The target is a sigma-24 (FecI-like) protein from Lentisphaera.

Target sequence: MSQENHDDILRQAFSYRQILVSYAYTLSCDWNFAQDAFQETLIALHHKVDDLDLETLLPWMKRVVRNKTVDIIRKQSRQTKVQEKMAELIDSNFDGQSHSQTKLEVQAQHKALYSCMQNLRDDARQLILAFYQDRKSCVDLAQELSRSENALRLLLSRTRQTLRICIKNKLEVKS

Starting minibinder sequence: MSSKELIIALSIVIDEFEEGKLSIEEAVKKLIVFIDEALDNDEGVQEAISELNSKIAEKIKKE

In silico complex, binder last:
Amino acid sequence: MSQENHDDILRQAFSYRQILVSYAYTLSCDWNFAQDAFQETLIALHHKVDDLDLETLLPWMKRVVRNKTVDIIRKQSRQTKVQEKMAELIDSNFDGQSHSQTKLEVQAQHKALYSCMQNLRDDARQLILAFYQDRKSCVDLAQELSRSENALRLLLSRTRQTLRICIKNKLEVKS
Amino acid sequence: MSSKELIIALSIVIDEFEEGKLSIEEAVKKLIVFIDEALDNDEGVQEAISELNSKIAEKIKKE
């Protein structure tokens, strides 16, 4: 592997610091553990850089940082209730086929969501996309659309419920 | 899946969890899949993931 390819992989790995520390924090609820897990992931990368490319790097780093986070939690003599439960659930999810099955379920939900979005009235679809993509408040959207803030809030709530019912129906169609 | 569609999917899972339709185990399993599927550091996606995680942590503390 060329030195230029090594440098590209290492440079890209450092750019993932924020995502990977946030991932480890989500799992551990502890910033020190999250930072430690990321540092251990960089050490592991040093031994694996020849086996990775830019397309395989982030998936590999996510897997390693997750495993390092669990190891760090389990090495503590005292764990919070949240940390103990998360470590248990992560271990059980990645033993056997549980993760692959959950991934298939989420993928089916995503496909159903796409289809259900197409069935919304145009105004409801545009509103939910503007709210979630642009993270605009109902106040901001009310000003942009010249509509009541309370009417928009109600329409968002009903639109989410419509999507949830539609997704449930599509996933339960088998009989 | 686009970042906006992922955020909507997460919000629906959060609603289901808050209504008691997902167990803590089911919610964590889905959380991990969403984290694995996040393509970049989109702030909306990260905030939605953080919200789901916060709801899970709150329920663990109560149990």

Every structure and binding outcome here is computed by a model, and none has been measured in an experiment.

What happens when the binder's second helix receives Lys29→Thr/Asp36→Tyr? The variant comes out far behind the starting design in the prediction and is dropped. The original Lys29 rests against the target's Asn93 and Thr102 and hydrogen-bonds to Ser98. The binder's Asp36 hydrogen-bonds to the target's Tyr23, His99 and Lys62 and forms a salt bridge with Arg66. The variant cannot be placed reliably on the target at all. A bulky, neutral ring may fit poorly among these polar partners, but either replacement could be responsible.

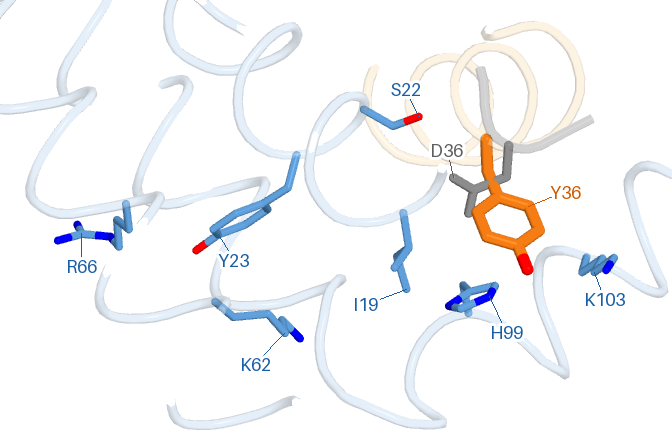
Asp36→Tyr is shown near the target's Tyr23, Lys62, Arg66 and His99, with the old side chain gray, the new one orange and target residues blue. Dashes in these pictures mark polar contacts in a single prediction; some don't hold up in repeat predictions, and the text doesn't count them.

How does Glu19→Asp, in the binder's first helix, fare? It is predicted to be harmless but no help, so the starting design stays. The shorter acid still forms a salt bridge with the target's Arg164, which probably explains the tie. Elsewhere, the binder's Asp36 loses its hydrogen bond to the target's Tyr23 without evident cost.

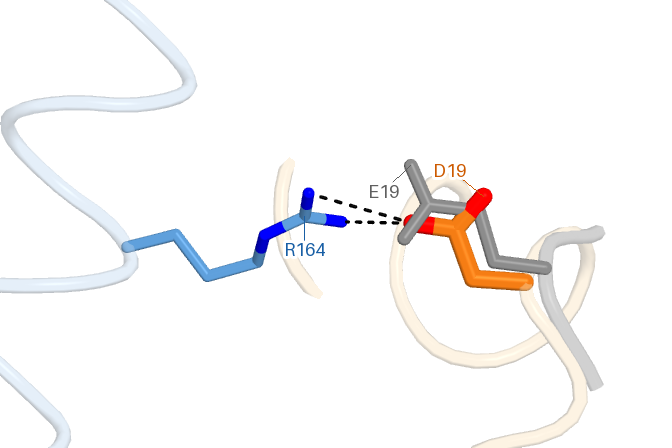
Glu19→Asp is shown beside the target's Arg164.

What does Asn53→Asp/Ala57→Asn do in the binder's third helix? The modelled interaction gets much weaker, and the pair is discarded. The original Asn53 lies against the target's Thr26 and hydrogen-bonds to its backbone, while the binder's Ala57 touches the target's Val82. The variant has no dependable pose, so any explanation is tentative. Aspartate lacks asparagine's side-chain hydrogen-bond donor, and a polar amide at position 57 may be a poor neighbor for valine.

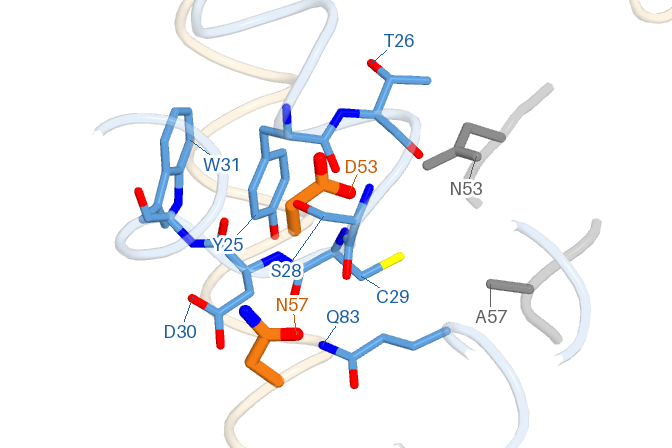
Asn53→Asp/Ala57→Asn is laid onto the earlier design's pose, near the target's Tyr25, Thr26, Cys29 and Asp30.

Where does Lys4→Arg/Ile60→Phe, at opposite ends of the binder, leave the design? It comes out far behind in the prediction and is not kept. Arginine repeats the lysine's packing on the target's Leu129 and Gln133, including the hydrogen bond to Gln133. Phenylalanine keeps the target's Val82 and Lys85 and reaches Met86, but gives up the isoleucine's packing and backbone hydrogen bond with Lys81. The binder's Ala57 and Lys61 also leave the target's Val82. This suggests that the ring displaces the end of the third helix, though it is not tested alone.

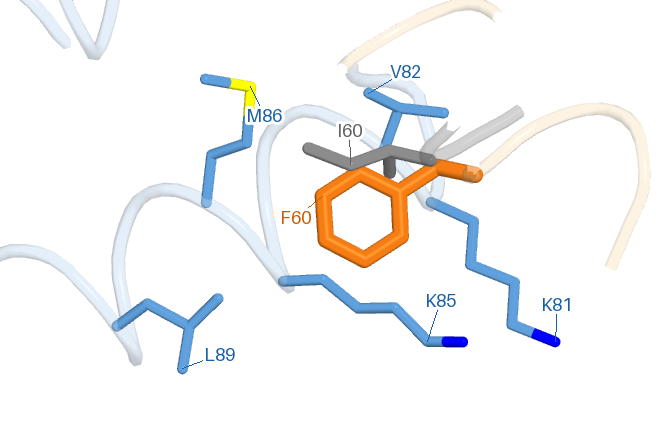
Ile60→Phe is shown with the target's Lys81, Val82, Lys85 and Met86.

What is the effect of Leu6→Gln/Phe34→Tyr, in the binder's first and second helices? The modelled interaction gets stronger, and this variant becomes the best design so far. Leu6 only grazes the target's His110, and glutamine finds no lasting partner. Tyrosine keeps the phenylalanine's packing on the target's Val106 and His110 and adds a hydrogen bond to His110. A hydroxyl gained without sacrificing the ring is a plausible source of the improvement, although the two replacements cannot be separated.

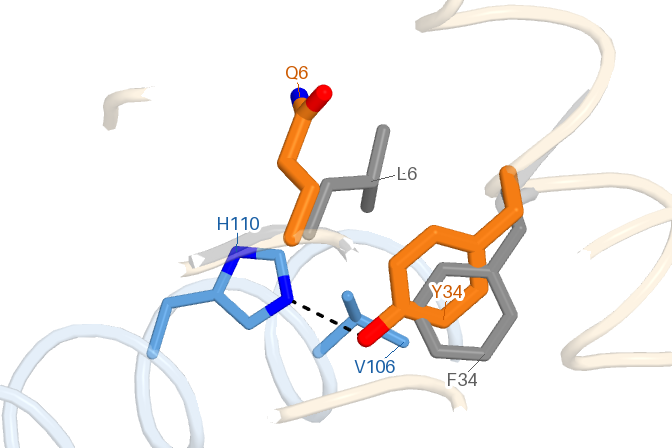
Leu6→Gln/Phe34→Tyr is shown with the target's Val106 and His110.

Does Lys61→Ile/Glu63→Ile, at the binder's C-terminal end, make a difference? The prediction puts it about level with the best design so far, which is retained. Isoleucine at position 61 touches the target's Val82 just as lysine does. At position 63, the backbone hydrogen bond to the target's Lys81 disappears and nothing takes its place. Extra hydrophobic surface seems to earn little here without a new partner to cover.

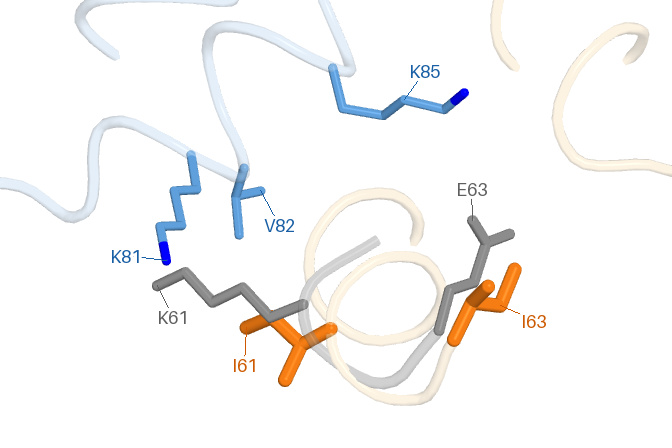
Lys61→Ile/Glu63→Ile is shown near the target's Lys81, Val82 and Lys85.

How is Ile32→Gln received in the binder's second helix? It is predicted to be harmless, with no gain, and is not carried forward. Isoleucine lies against the target's Arg66 and Ile90, whereas glutamine keeps only Ile90. Since a polar side chain does about as well, the isoleucine may be making limited use of its surroundings.

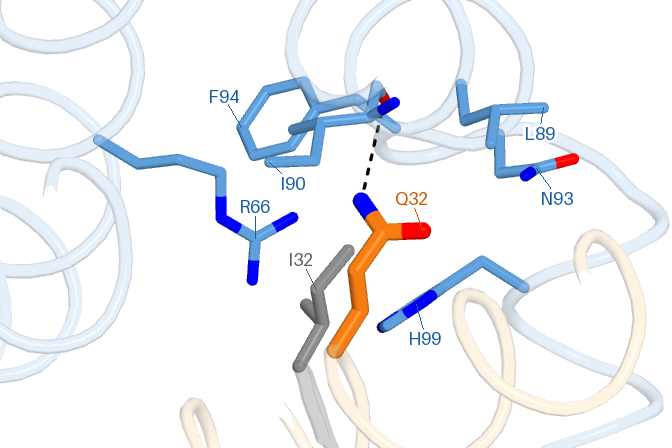
Ile32→Gln is shown among the target's Arg66, Ile90, Asn93 and Phe94.

What follows from Lys21→Trp/Val33→Ile, in the binder's first loop and second helix? The pair is predicted to be harmful and is set aside. Tryptophan removes a positive charge from beside the target's Arg164 but scarcely reaches that residue. Isoleucine keeps the valine's contacts with the target's Thr102, Lys103 and Val106 and adds His99. Both changes look benign, so the contacts do not explain the loss.

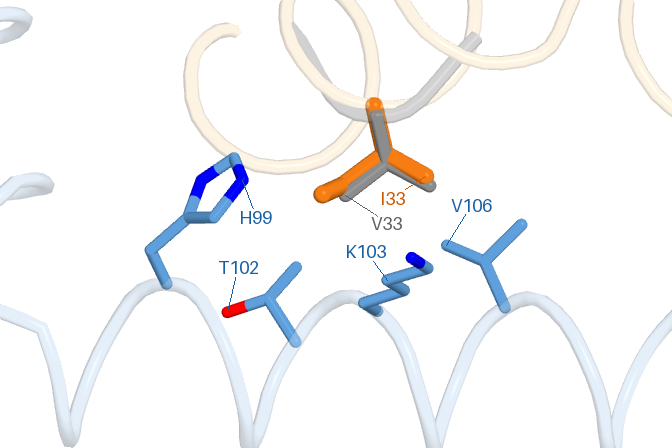
Val33→Ile is shown with the target's His99, Thr102, Lys103 and Val106.

How does Lys4→Gln, near the start of the binder's first helix, compare? The modelled interaction is essentially unchanged, and lysine stays. Both side chains lie against the target's Gln133. That partner is neutral, which may be why the positive charge is dispensable.

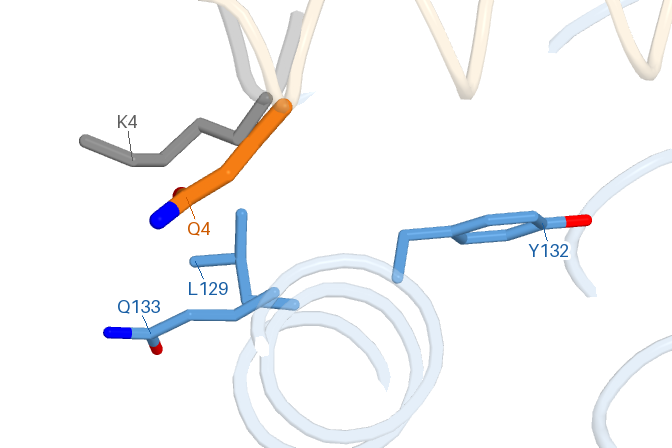
Lys4→Gln is shown near the target's Leu129, Tyr132 and Gln133.

What becomes of the design with Glu19→Ser, at the end of the binder's first helix? It comes out ahead in the prediction and is now the best design so far. The salt bridge with the target's Arg164 is gone, and serine makes no persistent contact. The binder's Lys21 now packs against Arg164 instead. Perhaps dropping the acid lets this corner settle differently, though the contacts do not fully account for the gain. Exposed salt bridges often contribute little, because water already solvates both charges well.

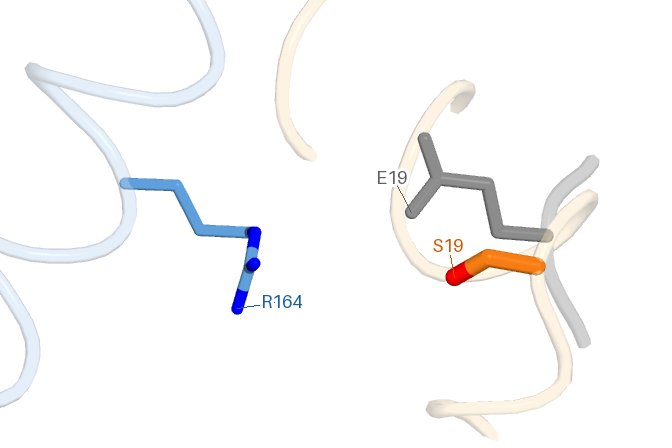
Glu19→Ser is shown beside the target's Arg164.

What about Ile35→Ser/Gln46→Leu, in the binder's second and third helices? The variant finishes roughly even in the prediction and is not adopted. Isoleucine's packing on the target's Thr26 gives way to a serine hydrogen bond with that residue and a contact with Tyr23. Leucine reaches the target's Ser22, where glutamine has no regular partner. The gains and losses may simply cancel.

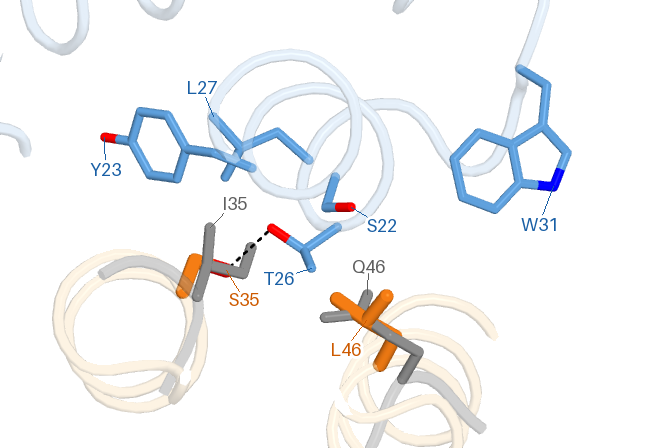
Ile35→Ser/Gln46→Leu is shown with the target's Ser22, Tyr23 and Thr26.

How does the binder respond to Glu5→Ile/Ile32→Phe, in its first and second helices? The pair is predicted to be helpful and becomes the best design so far. Glu5 merely brushes the target's Leu113 and Tyr114, while isoleucine packs against both and against His110. At position 32, phenylalanine keeps the target's Ile90 and Asn93 and extends to Leu27, Met86, Leu89 and Phe94. Each replacement appears to bury more nonpolar surface, and the ring may fill space that neither isoleucine nor glutamine can. How the benefit divides between them is unknown.

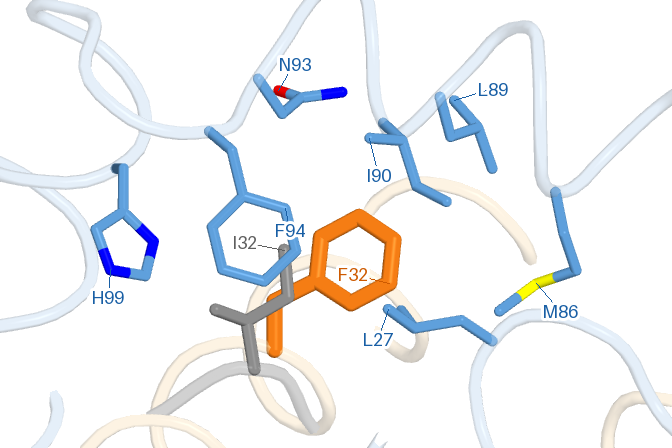
Ile32→Phe is shown among the target's Leu27, Met86, Leu89, Ile90, Asn93 and Phe94.

What results from Ile24→Tyr/Asn53→Gln, in the binder's second and third helices? The modelled interaction gets weaker, so neither replacement is kept. Ile24 hardly meets the target's Lys85, whereas tyrosine packs on Leu89. Glutamine trades the asparagine's packing on the target's Thr26 for hydrogen bonds to the backbone of Tyr25 and Thr26 and a contact with Cys29. However, the binder's Glu25, Val28 and Lys29 lose their respective links to the target's Leu89, Met86 and Ser98. The new contacts may come at the price of shifting the second helix.

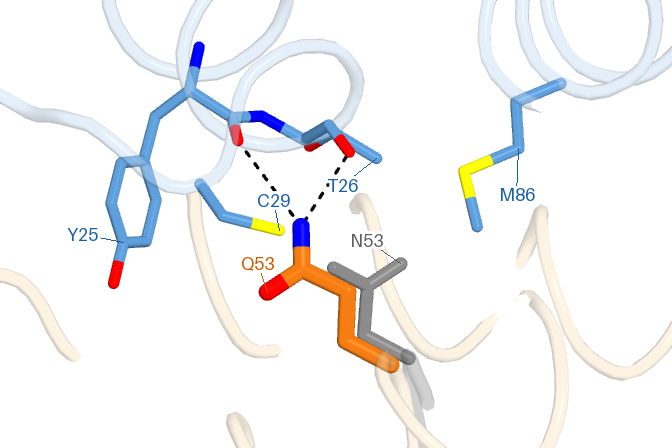
Asn53→Gln is shown with the target's Tyr25, Thr26 and Cys29.

Does Ile12→Val, in the middle of the binder's first helix, matter? It is predicted to be harmless without being helpful, and isoleucine remains. Both branched side chains rest on the target's Arg164, whose long stem offers a nonpolar surface. That contact apparently does not need isoleucine's extra carbon.

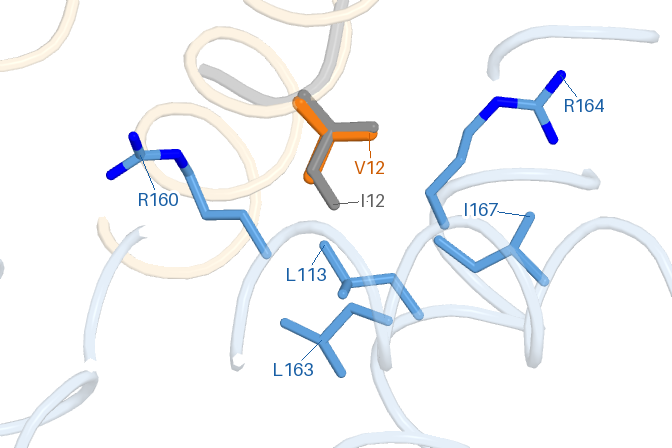
Ile12→Val is shown near the target's Leu113, Arg160, Leu163, Arg164 and Ile167.

What does Asp40→Glu/Ala57→Val bring to the binder's second loop and third helix? The modelled interaction stays about as strong, and the best design so far stands. Either acid at position 40 only skims the target's Ile19, and valine touches the target's Val82 as alanine does. With the same partners before and after, the added bulk seems to matter little.

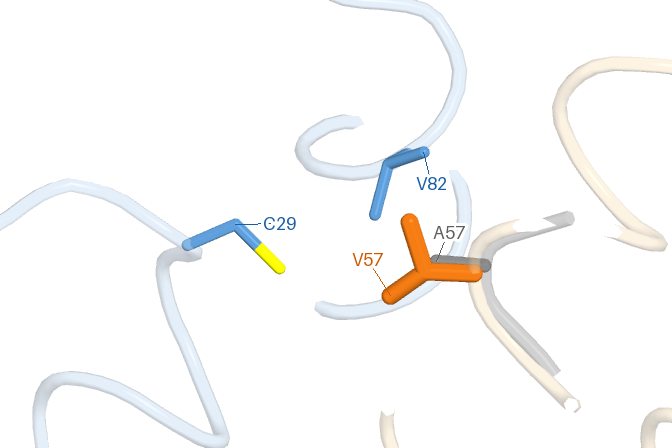
Ala57→Val is shown with the target's Cys29 and Val82.

Where does Asp15→Glu/Ala38→Asn, in the binder's first helix and second loop, land? It comes out behind in the prediction and is dropped. Glutamate preserves the salt bridge with the target's Arg160. Asparagine loses the backbone hydrogen bond that Ala38 makes with the target's Lys62, and the binder's nearby Asn41 leaves the target's Gln18. A disturbed loop is the likelier cause, though the longer acid could also contribute.

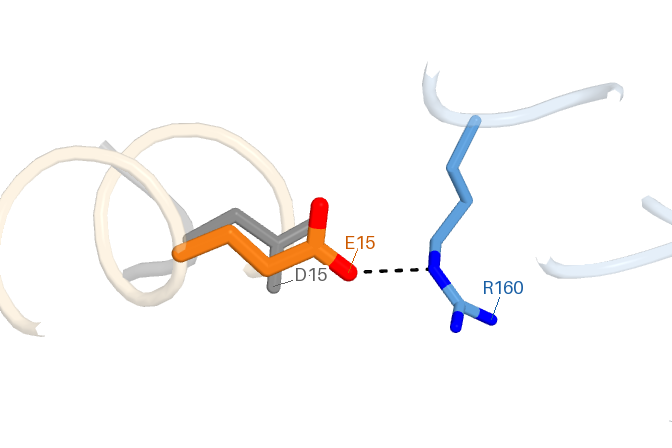
Asp15→Glu is shown beside the target's Arg160.

What is the outcome of Ser11→Tyr, in the binder's first helix? This replacement is predicted to be harmful, so serine stays. Serine both touches and hydrogen-bonds to the target's Tyr132, while tyrosine keeps only the packing. Farther away, the binder's Phe32 moves off the target's Leu27, Met86 and Leu89 toward Ile19 and Ser22. The large ring may therefore both cost a hydrogen bond and change how the binder sits.

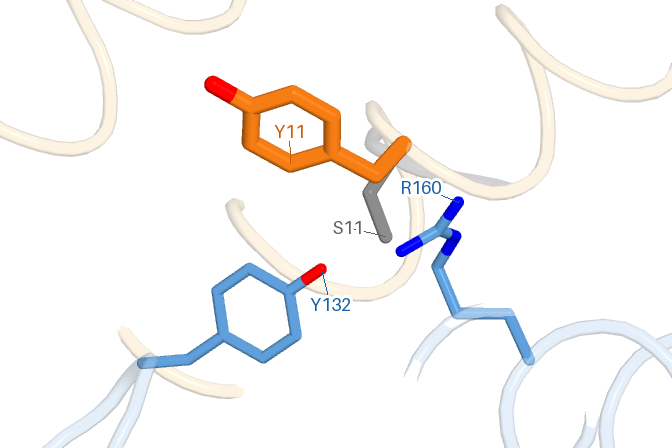
Ser11→Tyr is shown with the target's Tyr132 and Arg160.

How does Ser11→Glu/Ile24→Asn, in the binder's first and second helices, turn out? The modelled interaction gets weaker, and the variant is set aside. Glutamate, like tyrosine, touches the target's Tyr132 without the serine's hydrogen bond. Asparagine loses the isoleucine's faint contact with the target's Lys85. The result fits a preference for a small hydroxyl side chain at position 11, although position 24 may share the blame.

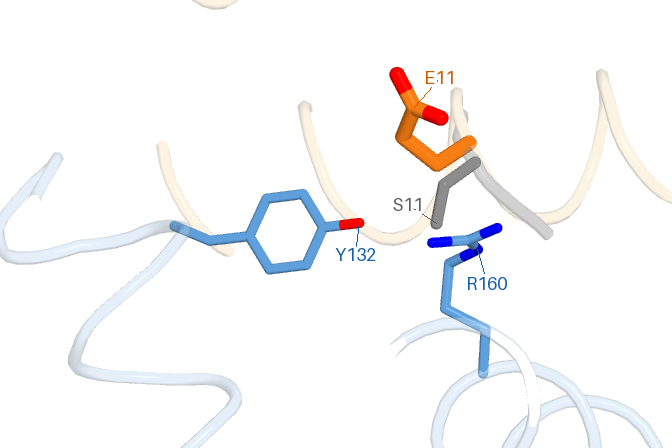
Ser11→Glu is shown with the target's Tyr132 and Arg160.

What happens with Leu31→Asp/Ile60→Val, in the binder's second and third helices? The variant comes out behind in the prediction and is not kept. Leucine packs on the target's Thr26, but aspartate makes no sustained contact. Valine holds the target's Val82 and Lys85 yet no longer reaches Lys81. The binder's Phe32 and Ile35 also lose the target's Leu89 and Leu27, respectively. A charge in this nonpolar stretch probably loosens the packing, and the shorter valine may add to the loss.

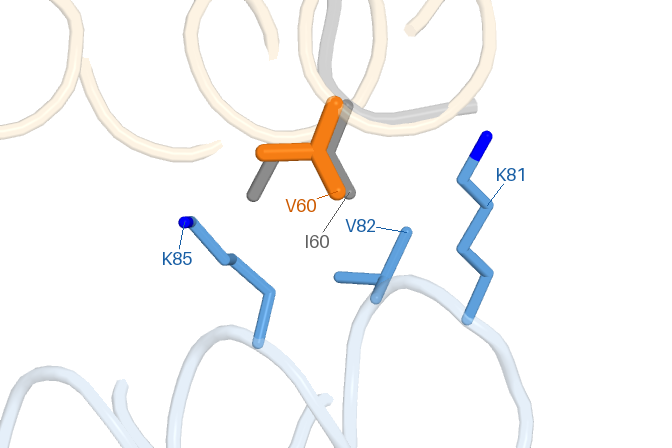
Ile60→Val is shown with the target's Lys81, Val82 and Lys85.

The best design overall carries Glu5→Ile/Leu6→Gln/Glu19→Ser/Ile32→Phe/Phe34→Tyr. It comes out far ahead of the starting design in the prediction, and its interface is modelled with confidence.

Final sequence: MSSKIQIIALSIVIDEFESGKLSIEEAVKKLFVYIDEALDNDEGVQEAISELNSKIAEKIKKE

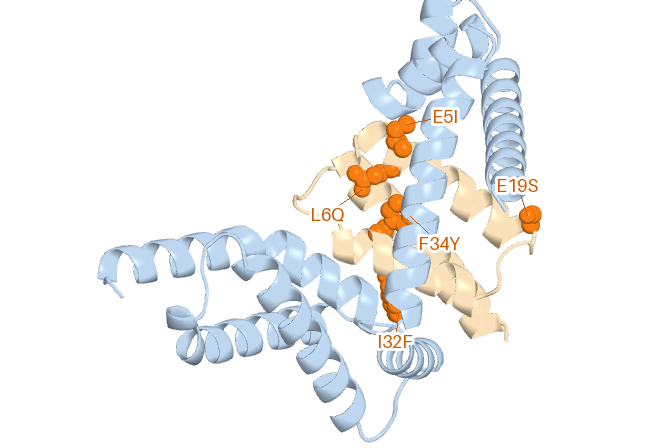
The final complex is shown with the target pale blue, the binder pale orange and the side chains that differ from the start as orange spheres.

Against this target, the predictions favor nonpolar packing from the binder's first two helices, supported by well-placed hydrogen bonds. In the first helix, Ile5 and Ile8 cover the target's surface around Leu113, Tyr114, Met117 and Ile128, and a small Ser11 hydrogen-bonds to Tyr132. The binder's position 12 accepts isoleucine or valine, and Asp15 pairs with the target's Arg160. At position 19, serine is favored over either acid, despite the lost salt bridge.

In the second helix, the favored design has a large aromatic at position 32, facing the target's Leu27, Met86, Leu89, Ile90 and Phe94, and a tyrosine at position 34 that packs and hydrogen-bonds with His110. Both arrive alongside another replacement, so their individual worth is inferred. The binder's Lys29, Leu31, Val33, Asp36 and Ala38 are best left in place on this evidence. Its third helix does well with Asn53 against the target's Thr26, and with alanine or valine at position 57 and isoleucine at position 60 against Val82.

The predictions argue most directly against a larger side chain at position 11. From paired replacements, they also caution against an acid at position 31 or 53, a bulky ring at position 36 or 60, and new contacts that pull the second helix off its existing partners.